An aspartate on one of the target's strands sits where two kinds of surface meet, with another acidic side chain to one side and a small greasy patch of alanine and proline to the other. The target is a predicted cupin-superfamily enzyme from Serpentinimonas maccroryi, and its partner here is a 94-residue minibinder. All the structures and changes in binding below come from computation, not from measurement.

Target sequence: MSEHDLFRFGPLPSGEPELSRPRRDRRIAGLPLRQTWDLLDAPLQGARTFSTGLWRCEVGEWAIAFGPTEREVFTVLEGRCRIRRDDGSHVEAGPGQTIHIPPGFTGSFQVLEAVLKVYVIVE

Starting binder: NVLDRVENMTDNEAFRFLRRLLRLFRMLRGEPEADSEHDDNQSPEIAALLSGADDAEELIEEMRRVLRELRRVFARRGNSAAVAAIDAALEEAA

Backbone model:
């Protein structure tokens, strides 16, 4: 797939995902398996990059820290999650809802019901 | 080896590798690590770089060599946007 192609994907992923689990030092709850179908990576100006794909994750929670130029927008297709701030407040999303995670964010990603999401990340 | 792998990458594979290299540079500079959806620990290319270096200075030097090879590949393919992105990355790494 070329960055210059017009293409459609989702809502269901296809093909083999990359598998991961949160690092031990970031893990808060559970041992969730994460599946990533990273469909496109492309350059942006400077040393910035664009990526988009589909992602599944089991119930669990881990700490996240976004870089100073890293931004994510994702839409939940199945399940339910919370992005928790360091002060204990959160934003929650279920199917059809979208979350924006800004540069420099620190907090946690909490999966309440196994998630399928579509994401766009610039960094 | 990583350099041979780079020559055979598709554009998408090469940009994914570039993203992972940039994350590693930022981590080495003490910046917060990238979000966990893109766990780079399982990338064969990143793992090879990490295992082949004895310290951070050696790792940075090898990463710069890999970036220069990526640049050569994209230049040969006529992808000026990719070349510009790599040049920016090399300046950040300096």
């Amino acid at each position: 797939m070329s960055e210059h192609d017009l293409f459609r994907f989702g809502p269901l992923p296809s093909g083999e995902p990359e598998l991961s689990r949160p690092r031990r030092d970031r893990r808060i709850a559970g041992l969730p398996l994460r599946q990533t179908w990273d469909l496109l990576d492309a350059p942006l100006q400077g040393a910035r990059t664009f990526s988009t794909g589909l992602w599944r994750c089991e119930v669990g929670e881990w700490a996240i820290a976004f870089g100073p130029t890293e931004r994510e927008v994702f839409t939940v297709l199945e399940g339910r999650c919370r992005i928790r701030r360091d002060d204990g407040s959160h934003v929650e999303a279920g199917p059809g809802q979208t979350i924006h995670i800004p540069p420099g964010f620190t907090g946690s990603f909490q999966v309440l019901e196994a998630v399928l999401k579509v994401y766009v990340i610039v960094e | 080896n990583v350099l041979d792998r780079v020559e055979n990458m598709t554009d998408n594979e090469a940009f994914r590798f570039l993203r992972r290299l940039l994350r590693l540079f930022r981590m080495l500079r003490g910046e917060p690590e990238a979000d966990s959806e893109h766990d780079d620990n399982q990338s064969p290319e990143i793992a090879a770089l990490l295992s082949g270096a004895d310290d951070a200075e050696e790792l940075i030097e090898e990463m710069r060599r890999v970036l220069r090879e990526l640049r050569r590949v994209f230049a040969r393919r006529g992808n000026s946007a990719a070349v510009a992105a790599i040049d920016a990355a090399l300046e950040e790494a300096a």

That aspartate is the target's Asp41. The binder's second helix lies across it, offering Arg16 and Arg19 to both Asp41 and Asp38. The following loop reaches the target's Trp55 and Lys117, while the fifth helix rests near its Ala47. Each candidate carries one or more mutations in the template, the best binder design so far.

The first candidate, F15M, is a better predicted binder. The binder's Phe15 lies against the target's Asp41, Ala42 and Pro43, and methionine keeps those contacts, perhaps fitting them more easily than a rigid ring. Elsewhere, the binder's Arg26 gains a salt bridge to the target's Glu123, though its Asn12 loses backbone hydrogen bonds. This becomes the template.

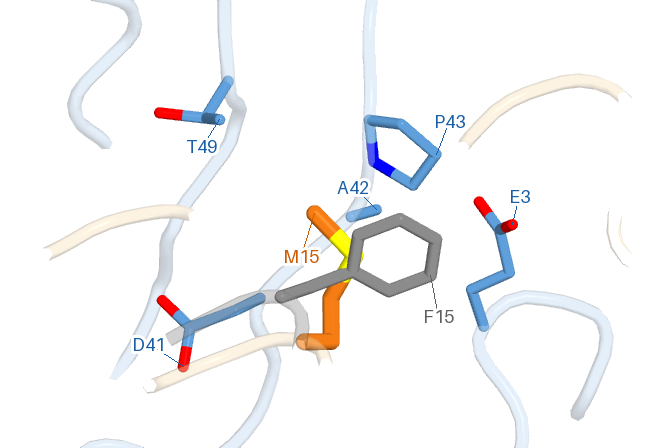
F15M beside the target's Asp41, Ala42 and Pro43, with the old side chain in gray, the new one in orange and target residues in blue. In every panel, a dashed line is a polar contact in that particular model; some don't hold up in repeat predictions, and the text doesn't count them.

Combining E33Q, S36I and A81V brings a large predicted loss, with no reliable placement of the binder. In the template, Glu33 pairs with the target's Arg23, Ser36 grazes its Glu70, and Ala81 rests on its Pro43. Either the missing charge or the added bulk could be responsible.

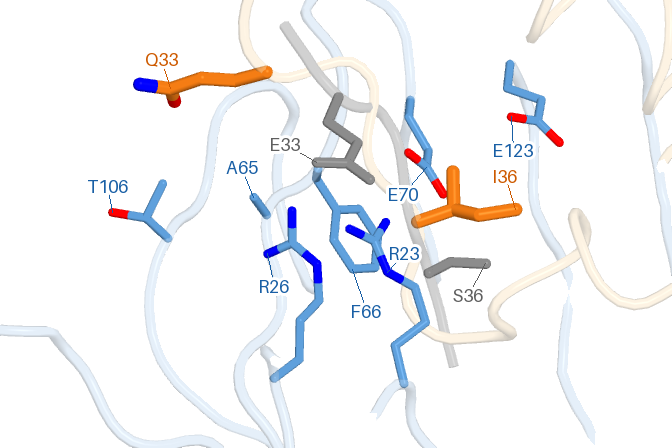
E33Q and S36I near the target's Arg23, Arg26 and Glu70.

A34T leaves predicted binding about the same. The binder's Ala34 only brushes the target, whereas threonine hydrogen-bonds to the target's Glu70 and the backbone of its Ala65. Those bonds may merely replace bonds to water, and the template stays.

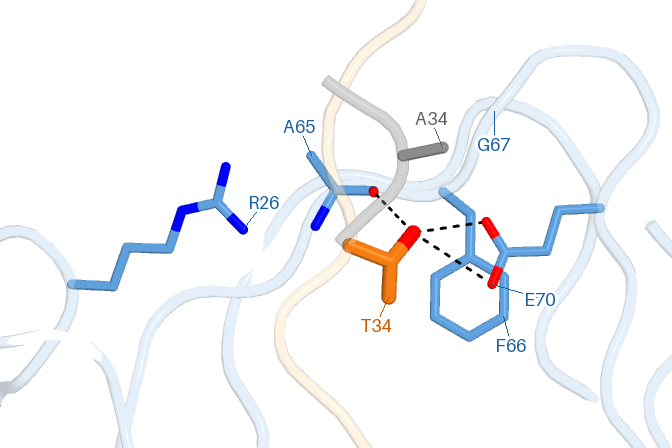
A34T beside the target's Ala65, Phe66 and Glu70.

The candidate with R20N, R23K and A85Q is far inferior by the score, and its pose is uncertain. The binder's Arg20 and Arg23 had paired with the target's Glu18 and Glu123, respectively. Asparagine drops a charge, lysine reshapes one, and glutamine needs more room than Ala85 near the target's Pro43; their effects cannot be separated.

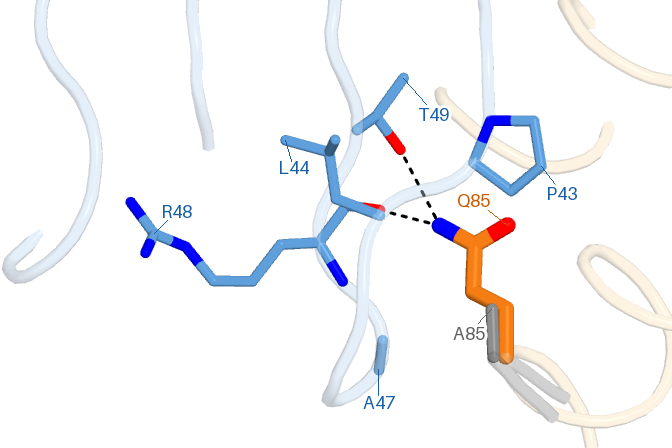
A85Q near the target's Pro43, Leu44 and Ala47.

Together, M15V, R19N and S36M are predicted to diminish binding sharply. No dependable complex emerges, but asparagine cannot supply the binder's Arg19 salt bridges to the target's Asp38 and Asp41. Valine also has less reach than Met15, and methionine adds bulk at the lightly engaged Ser36.

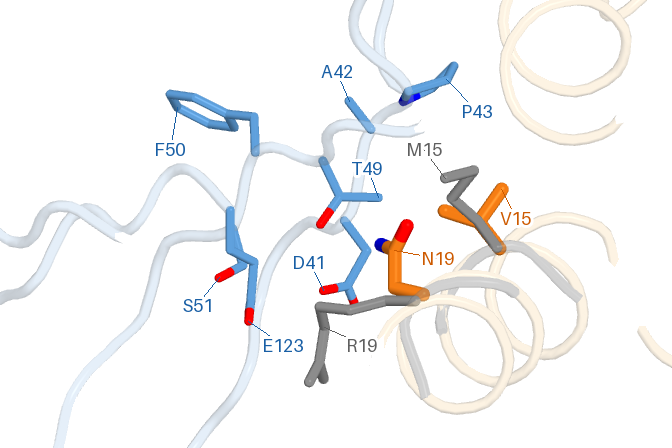
R19N and M15V, laid onto the template's pose, near the target's Asp41, Pro43 and Thr49.

M15Y makes a poorer predicted binder. Tyrosine keeps methionine's packing and adds a hydrogen bond to the target's Glu3, but the salt bridge between the binder's Arg26 and the target's Glu123 disappears. With both phenylalanine and tyrosine trailing methionine, this patch seems to prefer a flexible chain to a ring.

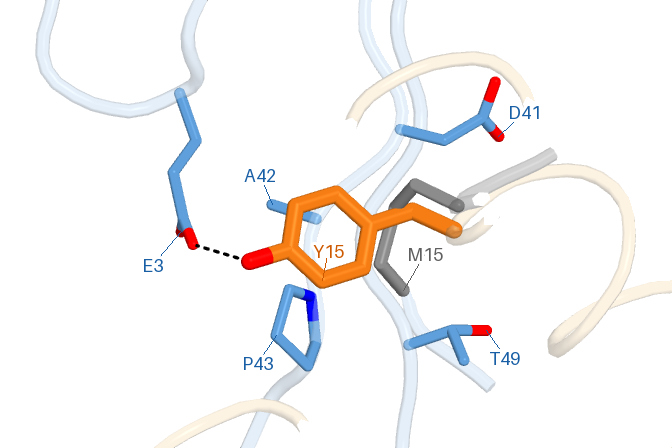
M15Y beside the target's Glu3, Asp41, Ala42 and Pro43.

With E33D, D35L and A85V, the score is essentially unchanged. The binder's Asp33 keeps the salt bridge to the target's Arg23 and adds one to its Arg26. Leu35 leans on that same Arg26, as aspartate did, and Val85 settles onto the target's Pro43 and Ala47. The set is tolerated but not carried forward.

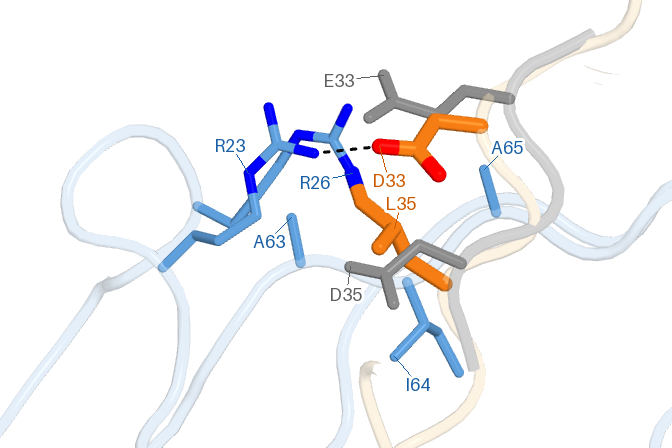
D35L and E33D beside the target's Arg23, Arg26 and Ala65.

R19S alone produces a large predicted loss, and the binder no longer has a convincing pose. Its Arg19 had bridged the target's Asp38 and Asp41 while lying against Thr49. Serine has neither the charge nor the length, which suggests that this arginine anchors the helix.

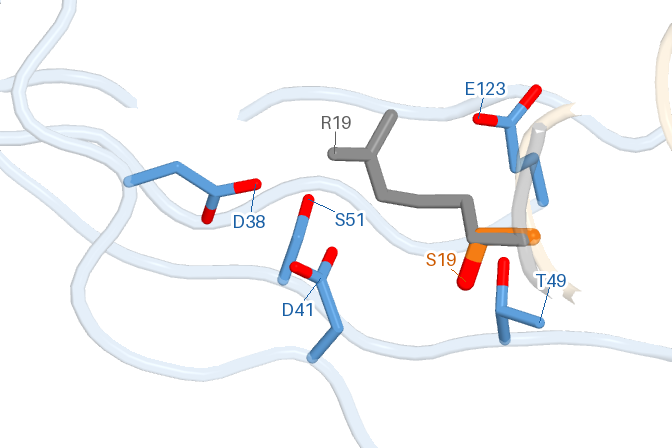
R19S near the target's Asp38, Asp41 and Thr49.

R16Y, H38L and A82E give a much poorer predicted binder, with no trustworthy structure. The binder's Arg16 had paired with the target's Asp38 and Asp41, its His38 had touched Tyr119, and its Ala82 had rested on Pro43. Removing a positive charge and adding a negative one plausibly suits this acidic face badly, though no single mutation can be blamed.

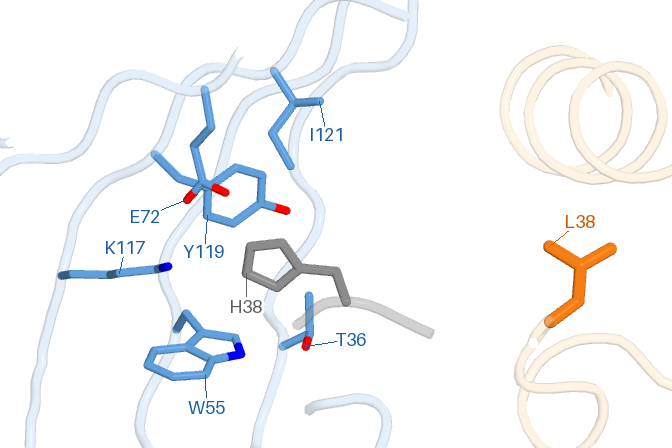
H38L, laid onto the template's pose, near the target's Trp55, Tyr119 and Ile121.

Next come M15V, R26Y and D35T, together far inferior by the score. The pose is unresolved, so only the old contacts offer clues. Tyrosine cannot keep the binder's Arg26 salt bridge to the target's Glu123, valine shortens the side chain on its Pro43, and threonine removes an acid beside its Arg23 and Arg26.

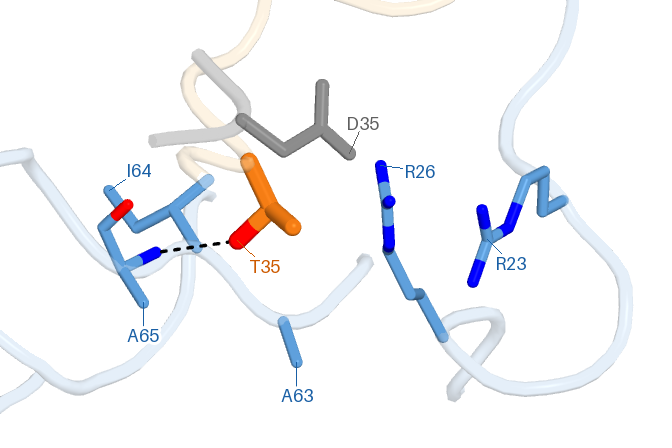
D35T near the target's Arg23, Arg26 and Ala65.

R20E is predicted to diminish binding greatly. The binder's Arg20 forms a salt bridge with the target's Glu18, while glutamate finds no lasting partner. The likely cause is that an attraction has turned into a repulsion.

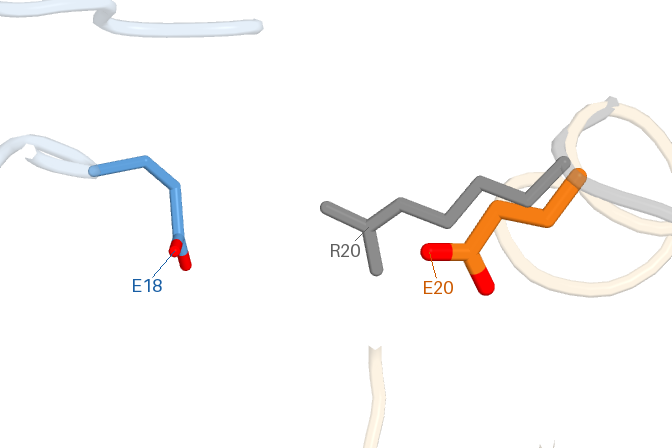
R20E and the target's Glu18.

For R19Q, E33K and A85V, the predicted loss is again large. The binder's Gln19 hydrogen-bonds to the target's Thr49 and Ser51 but gives up the aspartate pair. Lys33 loses the salt bridge to the target's Arg23, while Val85 touches its Ala47 and Thr49. Valine was tolerated there in another combination, so the charge changes are the likelier culprits.

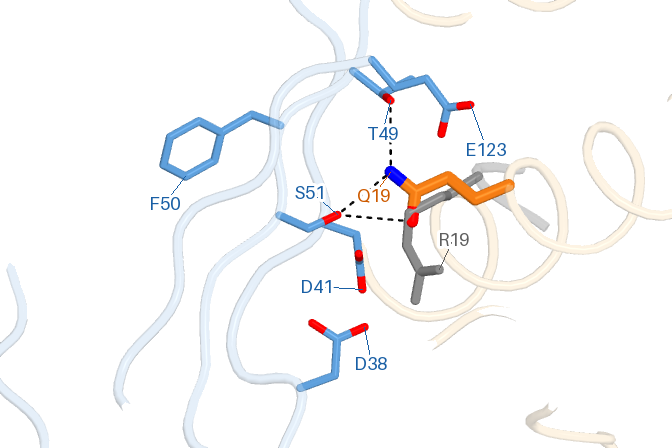
R19Q near the target's Asp38, Asp41, Thr49 and Ser51.

The combination of D35E, E37P and G52A is inferior by the score. The binder's Glu35 gains salt bridges to the target's Arg26 and Arg34, and position 52 stays out of contact. Pro37 lies against the target's Trp55, Phe66 and Phe109 but surrenders glutamate's salt bridge to Lys117. That loss, or a stiffer loop, may outweigh the additions.

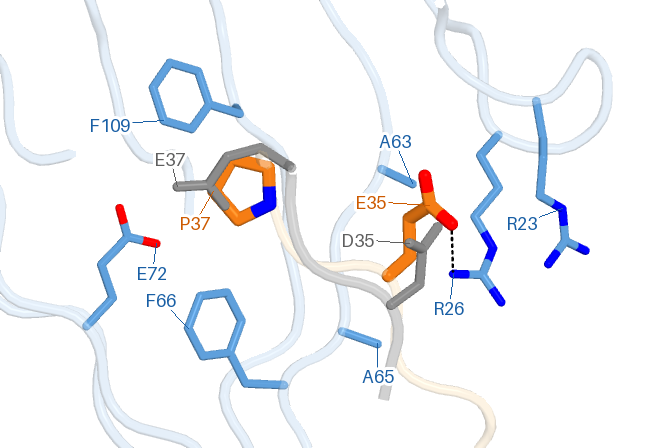
D35E and E37P near the target's Arg26, Phe66, Glu72 and Phe109.

R19H, D35W and D40R amount to a steep predicted loss, leaving the binder's position in doubt. Histidine is shorter than Arg19 and mostly neutral, a weak substitute beside the target's aspartates. Tryptophan puts a large ring where Asp35 met the target's Arg23 and Arg26, and the binder's Asp40 had no stable contact to lose.

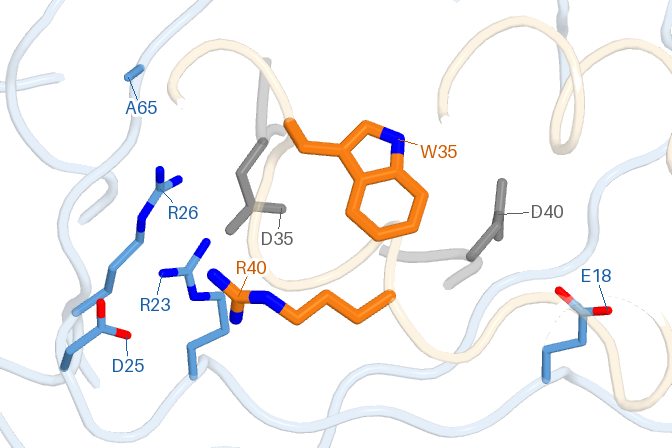
D35W and D40R, laid onto the template's pose, near the target's Glu18, Arg23 and Arg26.

L18F, A34T and D40V together are predicted to boost binding. The binder's Phe18 reaches the target's Thr49, which leucine did not, and Thr34 now rests on its Phe66. Val40 makes no consistent contact here, while the binder's Asn12 regains its hydrogen bonds to the backbone of the target's Leu39 and Asp41. A34T was neutral alone, so the gain probably needs at least one of the other mutations. All three enter the template.

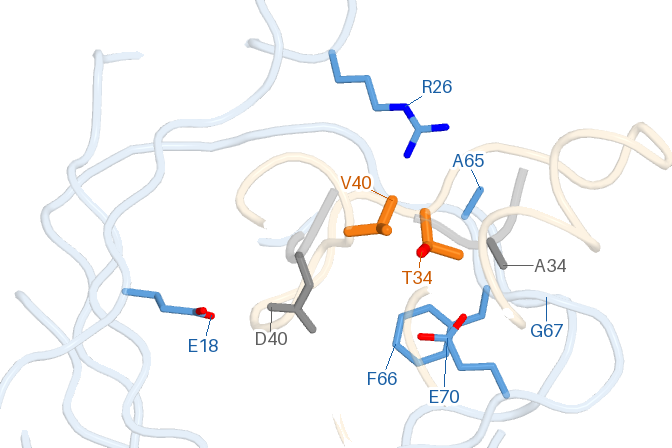
A34T and D40V near the target's Glu18, Ala65 and Phe66.

A candidate carrying R19N, H38V and E92L is a far poorer predicted binder. Its Asn19 hydrogen-bonds to the target's Thr49 but loses the salt bridges to Asp38 and Asp41. Val38 drops histidine's hydrogen bonds to the target's Ser51 and Glu123, and position 92 remains marginal. The result fits the earlier replacements of Arg19, although the histidine may matter too.

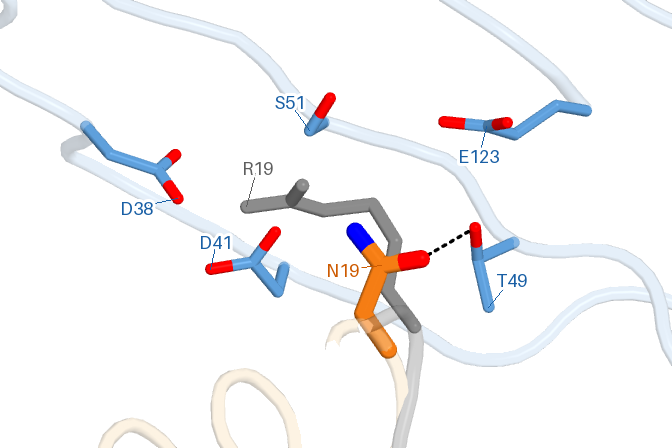
R19N near the target's Asp38, Asp41 and Thr49.

R72E makes no appreciable difference to the score. The position is on the binder's fourth helix, and neither side chain engages the target, which probably explains why this charge reversal is harmless. The template is unchanged.

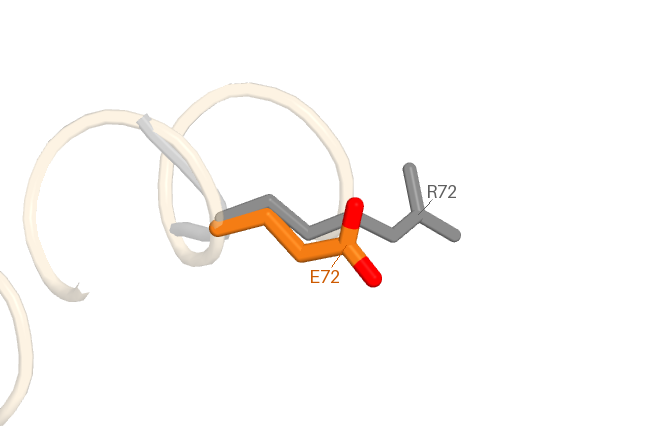
R72E, with no target residue close enough to be drawn.

R5Q, M27Q and A93V yield a predicted gain. None of these binder positions holds a contact with the target, before or after. The loop shifts, bringing the binder's Glu37 onto the target's Phe109 and trading some hydrogen bonds, but the contacts do not explain the improvement. This candidate becomes the template.

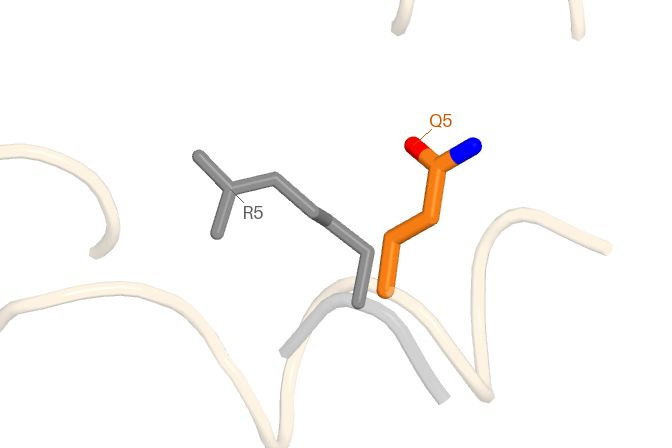
R5Q, with no target residue close enough to be drawn.

R16N is predicted to diminish binding. The binder's Arg16 forms a salt bridge with the target's Asp38, whereas asparagine hydrogen-bonds to Asp38 and Asp41. Neutral bonds appear to be only a partial substitute for the charge, so arginine stays.

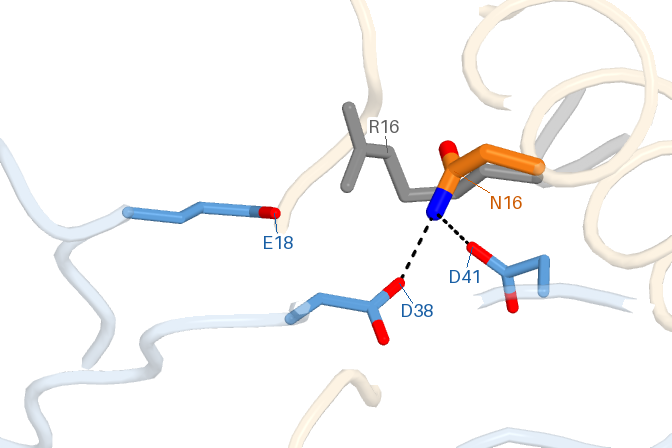
R16N beside the target's Asp38 and Asp41.

The best design carries R5Q, F15M, L18F, M27Q, A34T, D40V and A93V. It is a far better predicted binder than the starting design, and its interface is modelled with confidence.

Final binder: NVLDQVENMTDNEAMRFFRRLLRLFRQLRGEPETDSEHDVNQSPEIAALLSGADDAEELIEEMRRVLRELRRVFARRGNSAAVAAIDAALEEVA

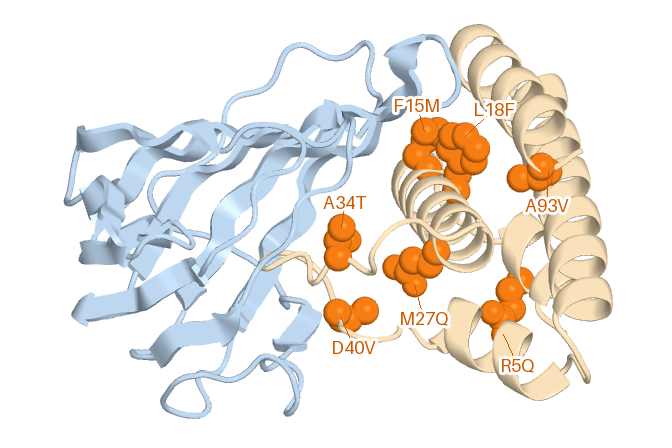
The final complex, with the target in pale blue, the binder in pale orange and the side chains that differ from the start as orange spheres.

For this target, the predictions favor a helix that presents positive charge to the acidic residues. The binder's Arg19, facing the target's Asp38 and Asp41, and its Arg20, facing Glu18, have the strongest support, followed by Arg16 at Asp38. Its Arg23 also pairs with the target's Glu70 and Glu123, though it was never changed alone. Beside these charges, binder position 15 does best with a flexible methionine on the target's Ala42 and Pro43, and Phe18 on its Thr49 belongs to a favorable combination.

In the binder's loop, the predictions lean toward acids at 33 and 37, facing the target's Arg23 and Lys117, and toward keeping His38, although that evidence comes from grouped mutations. They disfavor a ring at binder position 15, an acid at 20, and neutral replacements at 16 or 19, even ones that form new hydrogen bonds.